# Minibinder interface review: 2-C-methyl-D-erythritol 4-phosphate cytidylyltransferase

The target is 2-C-methyl-D-erythritol 4-phosphate cytidylyltransferase from Flavobacteriia.

Target sequence: MLTFIITAGGIGKRMGGLIPKQFLLLNDKPILMHTIERIHAFDTSAQLIVTLPADYLKDWTEMCEKYVFQIKHEIISGGEERFDSIKNALEKATGDWIAVHDGVRPFVSQGVLTQLLLEVKKHRAVIPVIPVKESLRLVEGESSVAVPRSHYQIVQTPQIFEAKLLKKAYEQKYAATFTDDASVVESIGARIHLVSGNEENVKITNLLDLSVATIILKNWGTKSD

Starting minibinder: MTKEEHFAMLRELVRRVFNGELTEEEIRRELAAILEIAKPLGIYRYEVLFYAQYMLMYLEANR

This is the structural model for those sequences.
């Protein structure tokens, strides 16, 4: 049984911390709804847990009524850090496999989701990555040196784990070195297996991203990659 | 007050926020006033927040 934890708990500092990015509209619907729909279409029986900042729980309920959004999901109030939001959600997660996914990533492909689920049964911890397409420089102070981009991968979500492993990893205290769920799990000694992600699976955070997302949405239609 | 006038108030608040003219407390107070005006106009809080975010992102993109 699969649980998806969809993280939408980030609180921006702009406008006094009042503007959650996941509520931005894409094609006249909130991005978070697109993301939930993508995940639900993959597995209609999966447990869906959505983390939101406490101040926006009522807003989300009102949006769901306005948009007649009927996909069943549990809502959990987020914590101070993303780490705390995931920790809170893990207390409610019942699946044998737990996927953690960014609420502002509506374009994970069905093929990537399928591969993630197949591989986690063999490897206990699996994440999607895509190649770096731009040249990279390592910067130290005022100096820099070219580095081989083929040795680096761009990390995406969902990141899928055996439930026992992920829950054990989240018993740790928060550390600033935890940059994603894989880094939390890796810190207790687990190996992270990589699968190919999809280029379209970007975080939507600005107007350029929204413009690109509109094109992606038009080209994908229902149930296509 | 009309929806147009409400949007104008919100746009001015966002401009002042973008330009660093307000403290966090002032922002919260001004936004609360705009939200009270929004209620009789049938504008939900999340809609006001959407528009504010779009306006702020627009200003940032044109900086």

All structures and binding outcomes described here come from computation, not from measurement.

## Binder helix 3 near target Leu207

The first candidate, Met57→Tyr in binder helix 3, leaves predicted affinity about the same. Methionine lies against target Leu24, Asn206 and Leu207, and tyrosine keeps only the leucines. The binder shifts, bringing its Leu49 onto target Ile19 while losing contacts with the target's Met15–Leu18 loop. The starting sequence remains the working design.

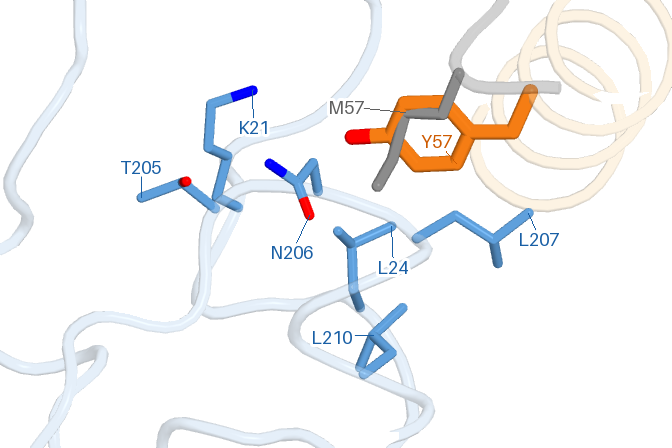
Met57→Tyr near target Leu24, Asn206 and Leu207, with the old side chain in gray, the new one in orange and target residues in blue. Here and below, any dashes link polar atoms that lie close in one sampled model; only those that persist from model to model count as bonds in the text.

Next door, Tyr58→Phe makes no appreciable difference to predicted binding. Either ring only grazes target Leu207, so the hydroxyl seems to have little role. Tyr58 stays.

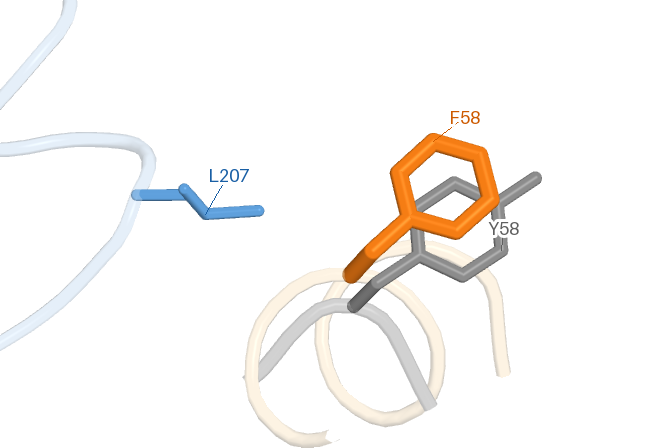
Tyr58→Phe beside target Leu207.

## The target helix bearing Met63 and Lys66

Glu47→Ala, early in helix 3, gives a far poorer predicted binder. The glutamate forms a salt bridge with target Lys66, and the alanine candidate has no reliable modelled placement. Losing the charge pair may be responsible, though without a dependable structure this is uncertain.

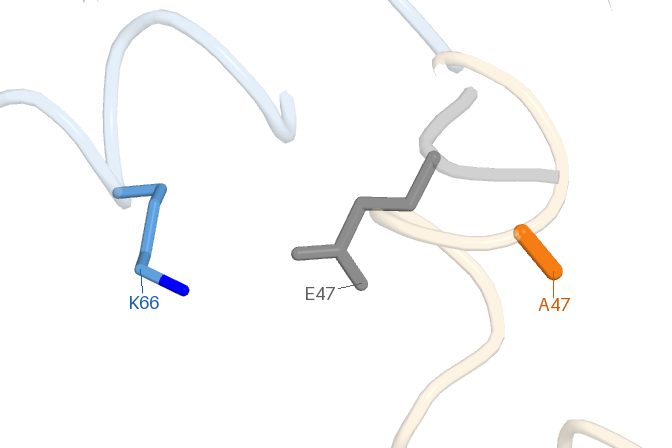
Glu47→Ala laid onto the earlier design's pose, with target Lys66.

With Tyr46→Lys, predicted affinity decreases sharply. The binder's tyrosine rests on target Asp59, Glu62 and Met63, whereas the lysine candidate cannot be positioned with any certainty. A positive charge might seem suited to those acids, but a thin, flexible chain probably cannot replace the ring's broad surface. Neither this substitution nor the preceding one is kept.

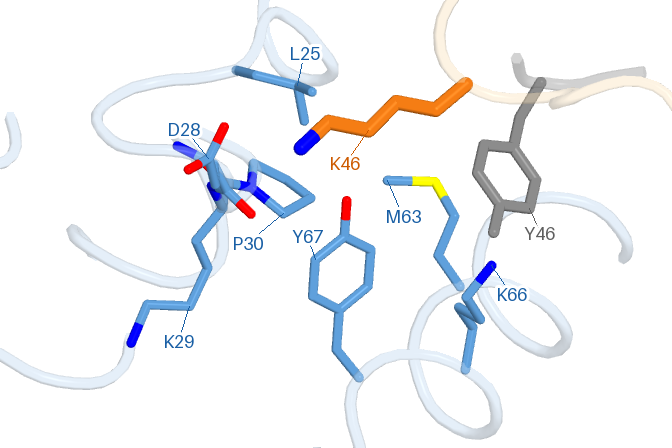
Tyr46→Lys laid onto the earlier design's pose, with target residues including Leu25, Met63, Lys66 and Tyr67.

## Around target Ile19 and Leu24, and away from the interface

Gln53→Glu, midway along helix 3, is about as good a predicted binder as the working design. Glutamate retains glutamine's contacts with target Ile19 and Leu24, adding a hydrogen bond to the Leu18 backbone and a salt bridge with Lys21. Binder Leu49 also reaches Ile19, but binder Glu24, Leu31 and Arg45 lose packing. These changes may cancel, and Gln53 stays.

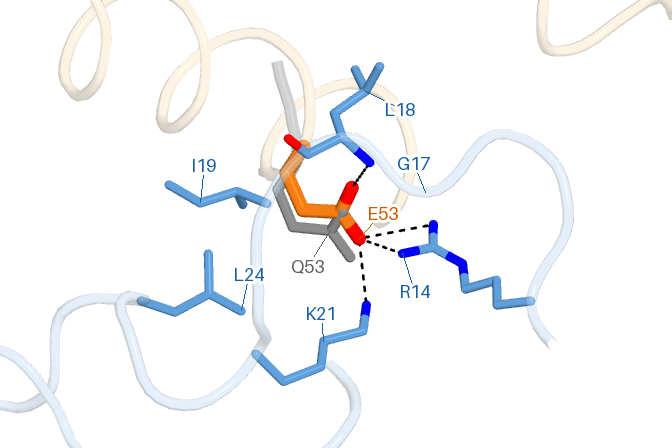
Gln53→Glu with target Leu18, Ile19, Lys21 and Leu24.

Predicted affinity holds steady with Phe7→Tyr in helix 1. Neither residue makes lasting contact with the target. Binder Tyr58 settles against target Leu207, to no evident benefit, and the substitution is dropped.

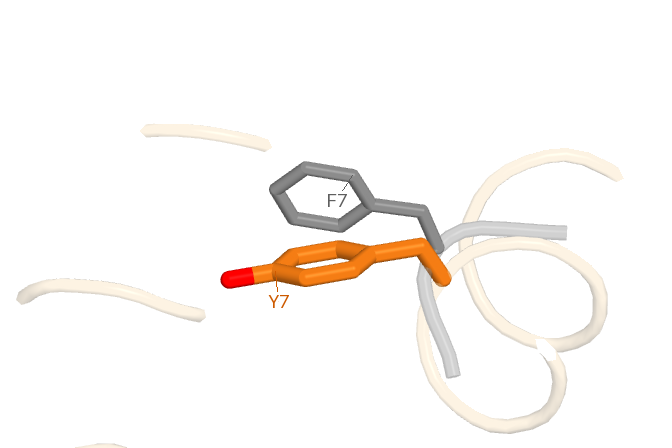
Phe7→Tyr, with no target residue close enough to be drawn.

Phe50→Tyr, in helix 3, also leaves predicted binding essentially unchanged. Phenylalanine touches target Leu24 and Leu25, and tyrosine only Leu25, while binder Val17, Glu24 and Ile27 lose contact with the target's Met15 or Gly16. The hydroxyl is tolerated but is not carried forward.

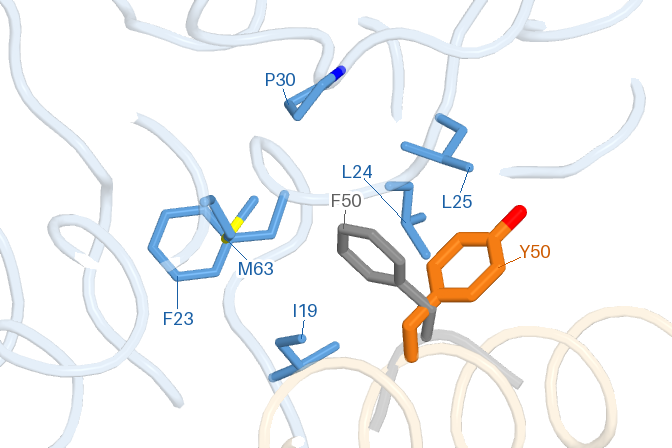
Phe50→Tyr with target Phe23, Leu24, Leu25 and Pro30.

The Ala52→Thr candidate, also in helix 3, is a better predicted binder. Alanine scarcely reaches target Met15 and Ile19, while the larger, branched threonine sits against both, plausibly filling a gap. Binder Leu49 gains target Ile19 and Phe23, and binder Phe50 gains Pro30.

Binder Tyr46 loses target Asp59, and the salt bridge from binder Glu47 to target Lys66 disappears. That bridge is therefore dispensable in this model, and may not fully explain the Glu47→Ala result. Thr52 enters the working design.

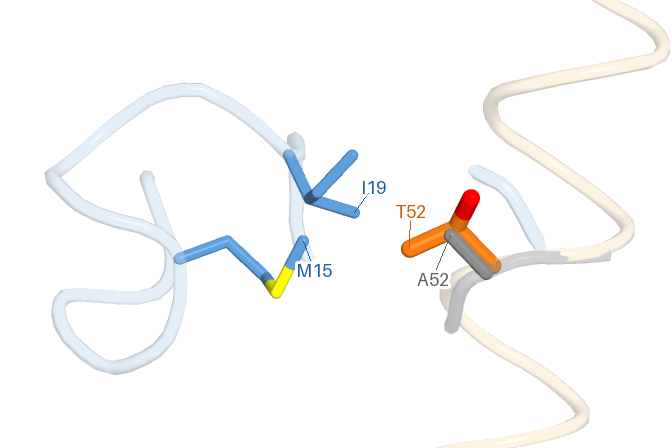
Ala52→Thr with target Met15 and Ile19.

## Along binder helix 3, from target Leu207 to Phe23

Predicted affinity increases with Met57→Glu. Methionine's packing on target Leu24, Asn206 and Leu207 gives way to a glutamate that only brushes Leu207 and Leu210. The binder moves: its Val17 and Ile27 trade target Met15 for Leu18, and its Leu49 gains Pro20 while leaving Phe23.

The glutamate's own contacts do not explain the gain. Since tyrosine here kept the leucine contacts and brought no benefit, releasing this patch may let the binder settle more favorably. Glu57 joins Thr52 in the working design.

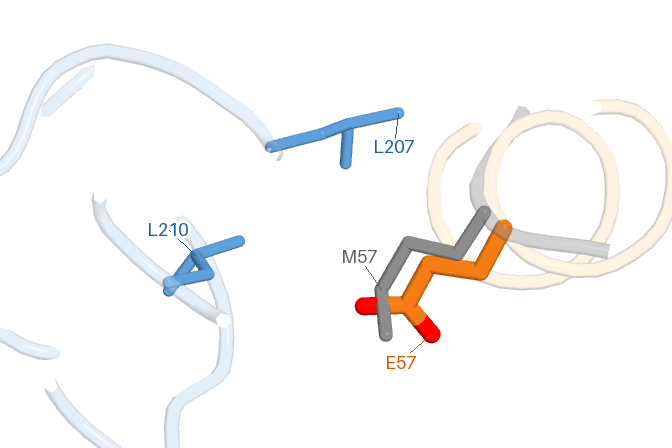
Met57→Glu with target Leu207 and Leu210, the old binder laid onto the new pose.

Leu49→Trp yields a better predicted binder. In the shifted pose, leucine touches only target Pro20. Tryptophan spans Ile19, Pro20, Phe23, Tyr56 and Asp59, linking the target's loop to its neighboring helix. The broad indole ring likely suits this mostly nonpolar, partly aromatic surface. The working design now carries Trp49, Thr52 and Glu57.

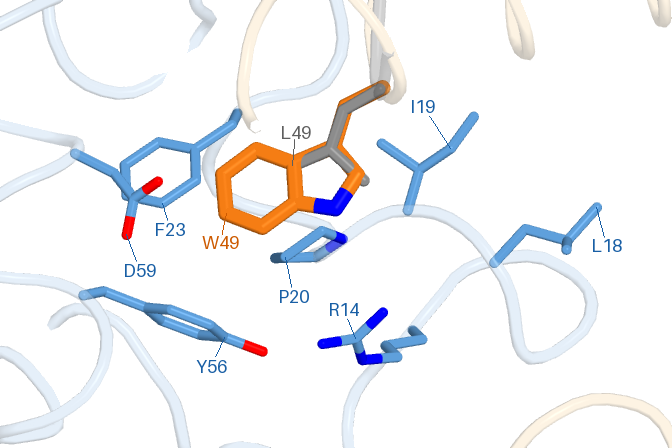
Leu49→Trp with target Ile19, Pro20, Phe23, Tyr56 and Asp59.

Phe50→Leu makes the design a poorer predicted binder. The binder's phenylalanine now reaches target Leu25, Met63, Lys66 and Tyr67, and leucine keeps only Leu25. Nonpolar character alone is apparently insufficient, perhaps because leucine is too small for the space. Phe50 is retained.

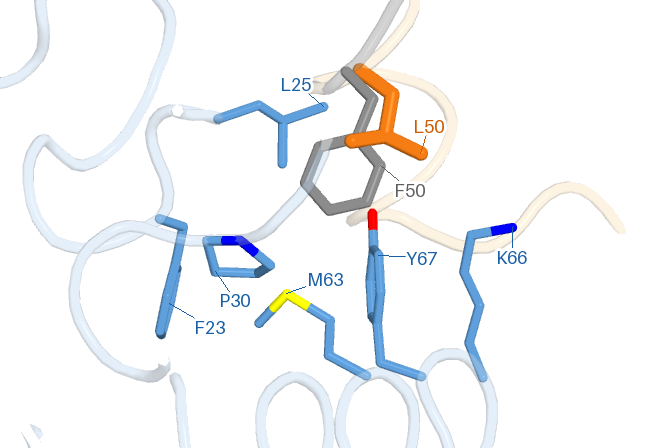
Phe50→Leu with target Leu25, Met63, Lys66 and Tyr67.

## The target's Met15–Leu18 loop and the patch around Met63

Val17→Ala, in helix 1, has little effect on predicted affinity. Valine leans on target Leu18, while alanine just skims Met15 and Leu18. Binder Arg45 loses both its packing on target Tyr56 and an unfavorable approach to target Arg14. The valine contact appears minor, and the working design is unchanged.

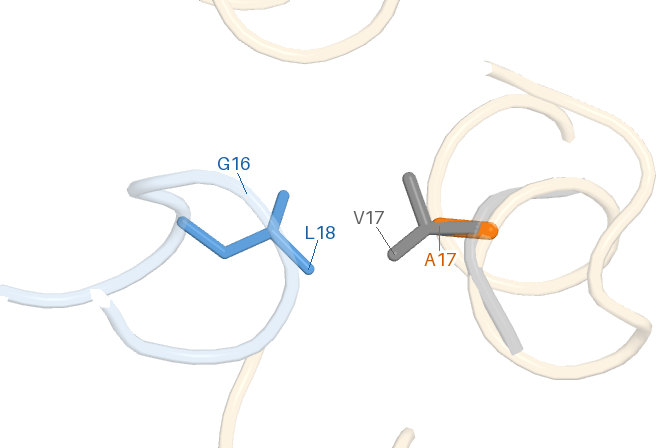
Val17→Ala with target Gly16 and Leu18.

The Tyr46→Gly candidate is a much poorer predicted binder. Tyrosine covers target Glu62, Met63 and Lys66 in the working design, and with glycine no trustworthy complex emerges. Glycine removes the entire side chain and may also loosen the start of helix 3. Tyr46 stays.

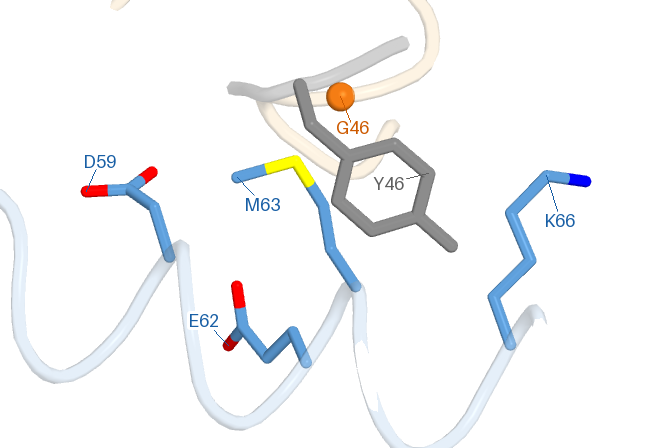
Tyr46→Gly laid onto the earlier design's pose, with target Asp59, Glu62, Met63 and Lys66.

With Phe50→Arg, predicted affinity stays roughly level. Arginine keeps only target Leu25 among the ring's partners and brings a positive charge close to target Lys66. Binder Arg45 also loses target Tyr56, and binder Gln53 loses Leu24. These contacts do not explain why arginine is tolerated when leucine is not, though its greater length may matter. The substitution is not adopted.

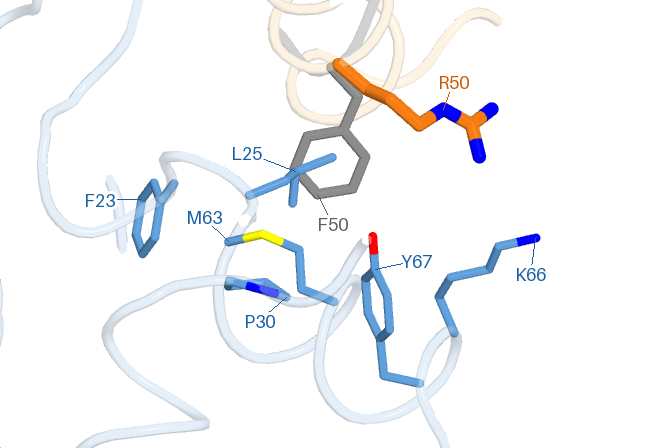
Phe50→Arg with target Leu25, Met63, Lys66 and Tyr67.

Ile27→Trp, in helix 2, gives a comparable predicted binder. Both side chains lie on target Gly17 and Leu18, so the extra bulk finds no new partner. Binder Arg45 is no longer close to target Arg14, without evident gain. Ile27 remains.

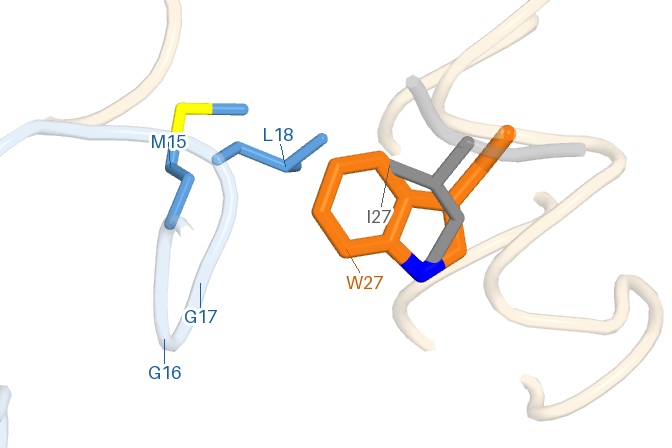
Ile27→Trp with target Met15, Gly16, Gly17 and Leu18.

## Target Leu25 and the acidic face around Asp59

Gln53→Trp greatly decreases predicted affinity. The binder's glutamine lies along target Leu24 and Leu25 and hydrogen-bonds to the Leu25 backbone. Tryptophan gives up that bond and contacts Ile19, Leu24, Asn206, Leu207 and Leu210, and the binder is displaced. Its Val17 and Ile27 return from target Leu18 to Met15, and its Trp49 gains a hydrogen bond to the Leu18 backbone.

Glutamate, similar in size to glutamine, was tolerated in the earlier pose, so bulk is a plausible cause: the ring finds more surface but may unseat the rest of the binder. Gln53 is kept.

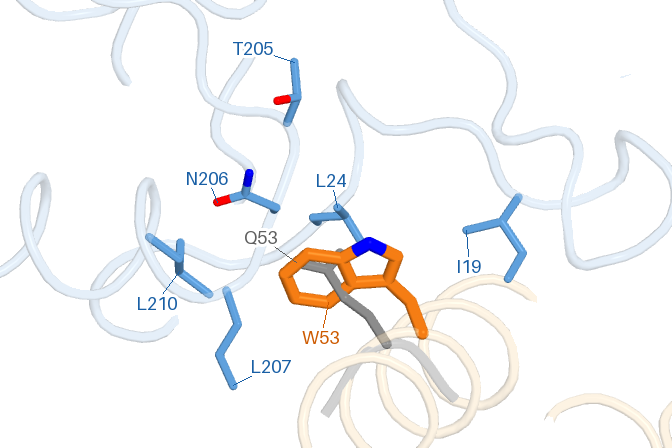
Gln53→Trp with target Ile19, Leu24, Asn206, Leu207 and Leu210, the old binder laid onto the new pose.

Arg45→His, at the start of helix 3, produces a far poorer predicted binder. Arginine forms salt bridges with target Asp55 and Asp59, hydrogen-bonds to the Asp55 backbone and lies against Tyr56 and Asp59, despite the nearby positive charge of target Arg14. The histidine candidate finds no dependable binding position. Shorter and mostly neutral, histidine probably cannot sustain this network, so Arg45 stays.

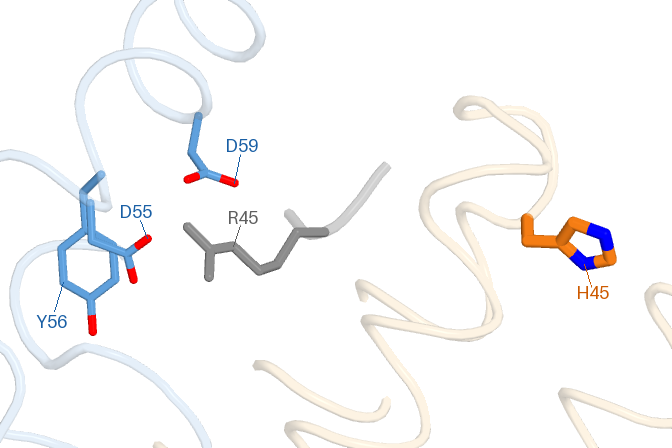
Arg45→His laid onto the earlier design's pose, with target Asp55, Tyr56 and Asp59.

Predicted affinity decreases with Tyr46→Val. Valine keeps target Met63 and picks up Asp59, but loses Glu62 and Lys66, while binder Arg45 stops packing on Asp59. The penalty is smaller than with lysine or glycine, which suggests that a compact nonpolar group can do part of the ring's job. Tyr46 is retained.

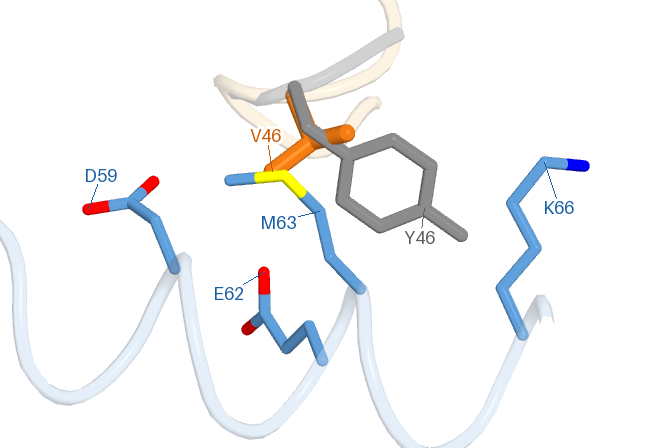
Tyr46→Val with target Asp59, Glu62, Met63 and Lys66.

## What the predictions favor

The best design carries Leu49→Trp/Ala52→Thr/Met57→Glu. It is a far better predicted binder than the starting sequence, and its modelled interface is well defined.

Final sequence: MTKEEHFAMLRELVRRVFNGELTEEEIRRELAAILEIAKPLGIYRYEVWFYTQYMLEYLEANR

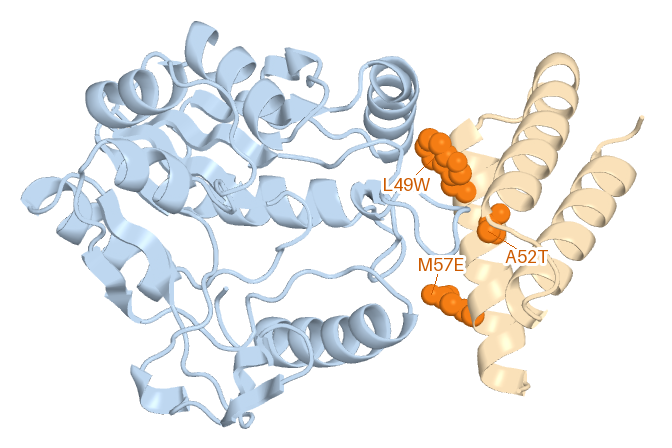
The whole final complex, with the target in pale blue, the binder in pale orange and side chains that differ from the start as orange spheres.

Binder helix 3 carries most of the interface. The predictions favor a long, positive side chain at position 45 for target Asp55 and Asp59, and tyrosine at 46 across target Glu62, Met63 and Lys66. They favor a large aromatic at 49 against target Ile19, Pro20, Phe23 and Tyr56, and a modest branched residue at 52 against target Leu18 and Ile19.

Position 50, facing target Leu25, does similarly with phenylalanine, tyrosine or arginine, though tyrosine was tried only in the earlier pose. Position 53 suits a slender polar residue, with glutamine bonding to the target's Leu25 backbone. Binder Tyr54, never varied, also touches target Leu25 and hydrogen-bonds to Asp28. At 57, glutamate with little target contact is preferred to methionine, while positions 7, 17, 27 and 58 are indifferent to the substitutions tried.

The predictions argue against histidine at 45, replacing the ring at 46, leucine at 50 and tryptophan at 53. Glu47 is worth keeping even though its salt bridge does not persist, because alanine there was very costly in the starting design. Added bulk pays off at 49 and 52, but extra packing toward target Leu207 brings no predicted benefit in any candidate that makes it.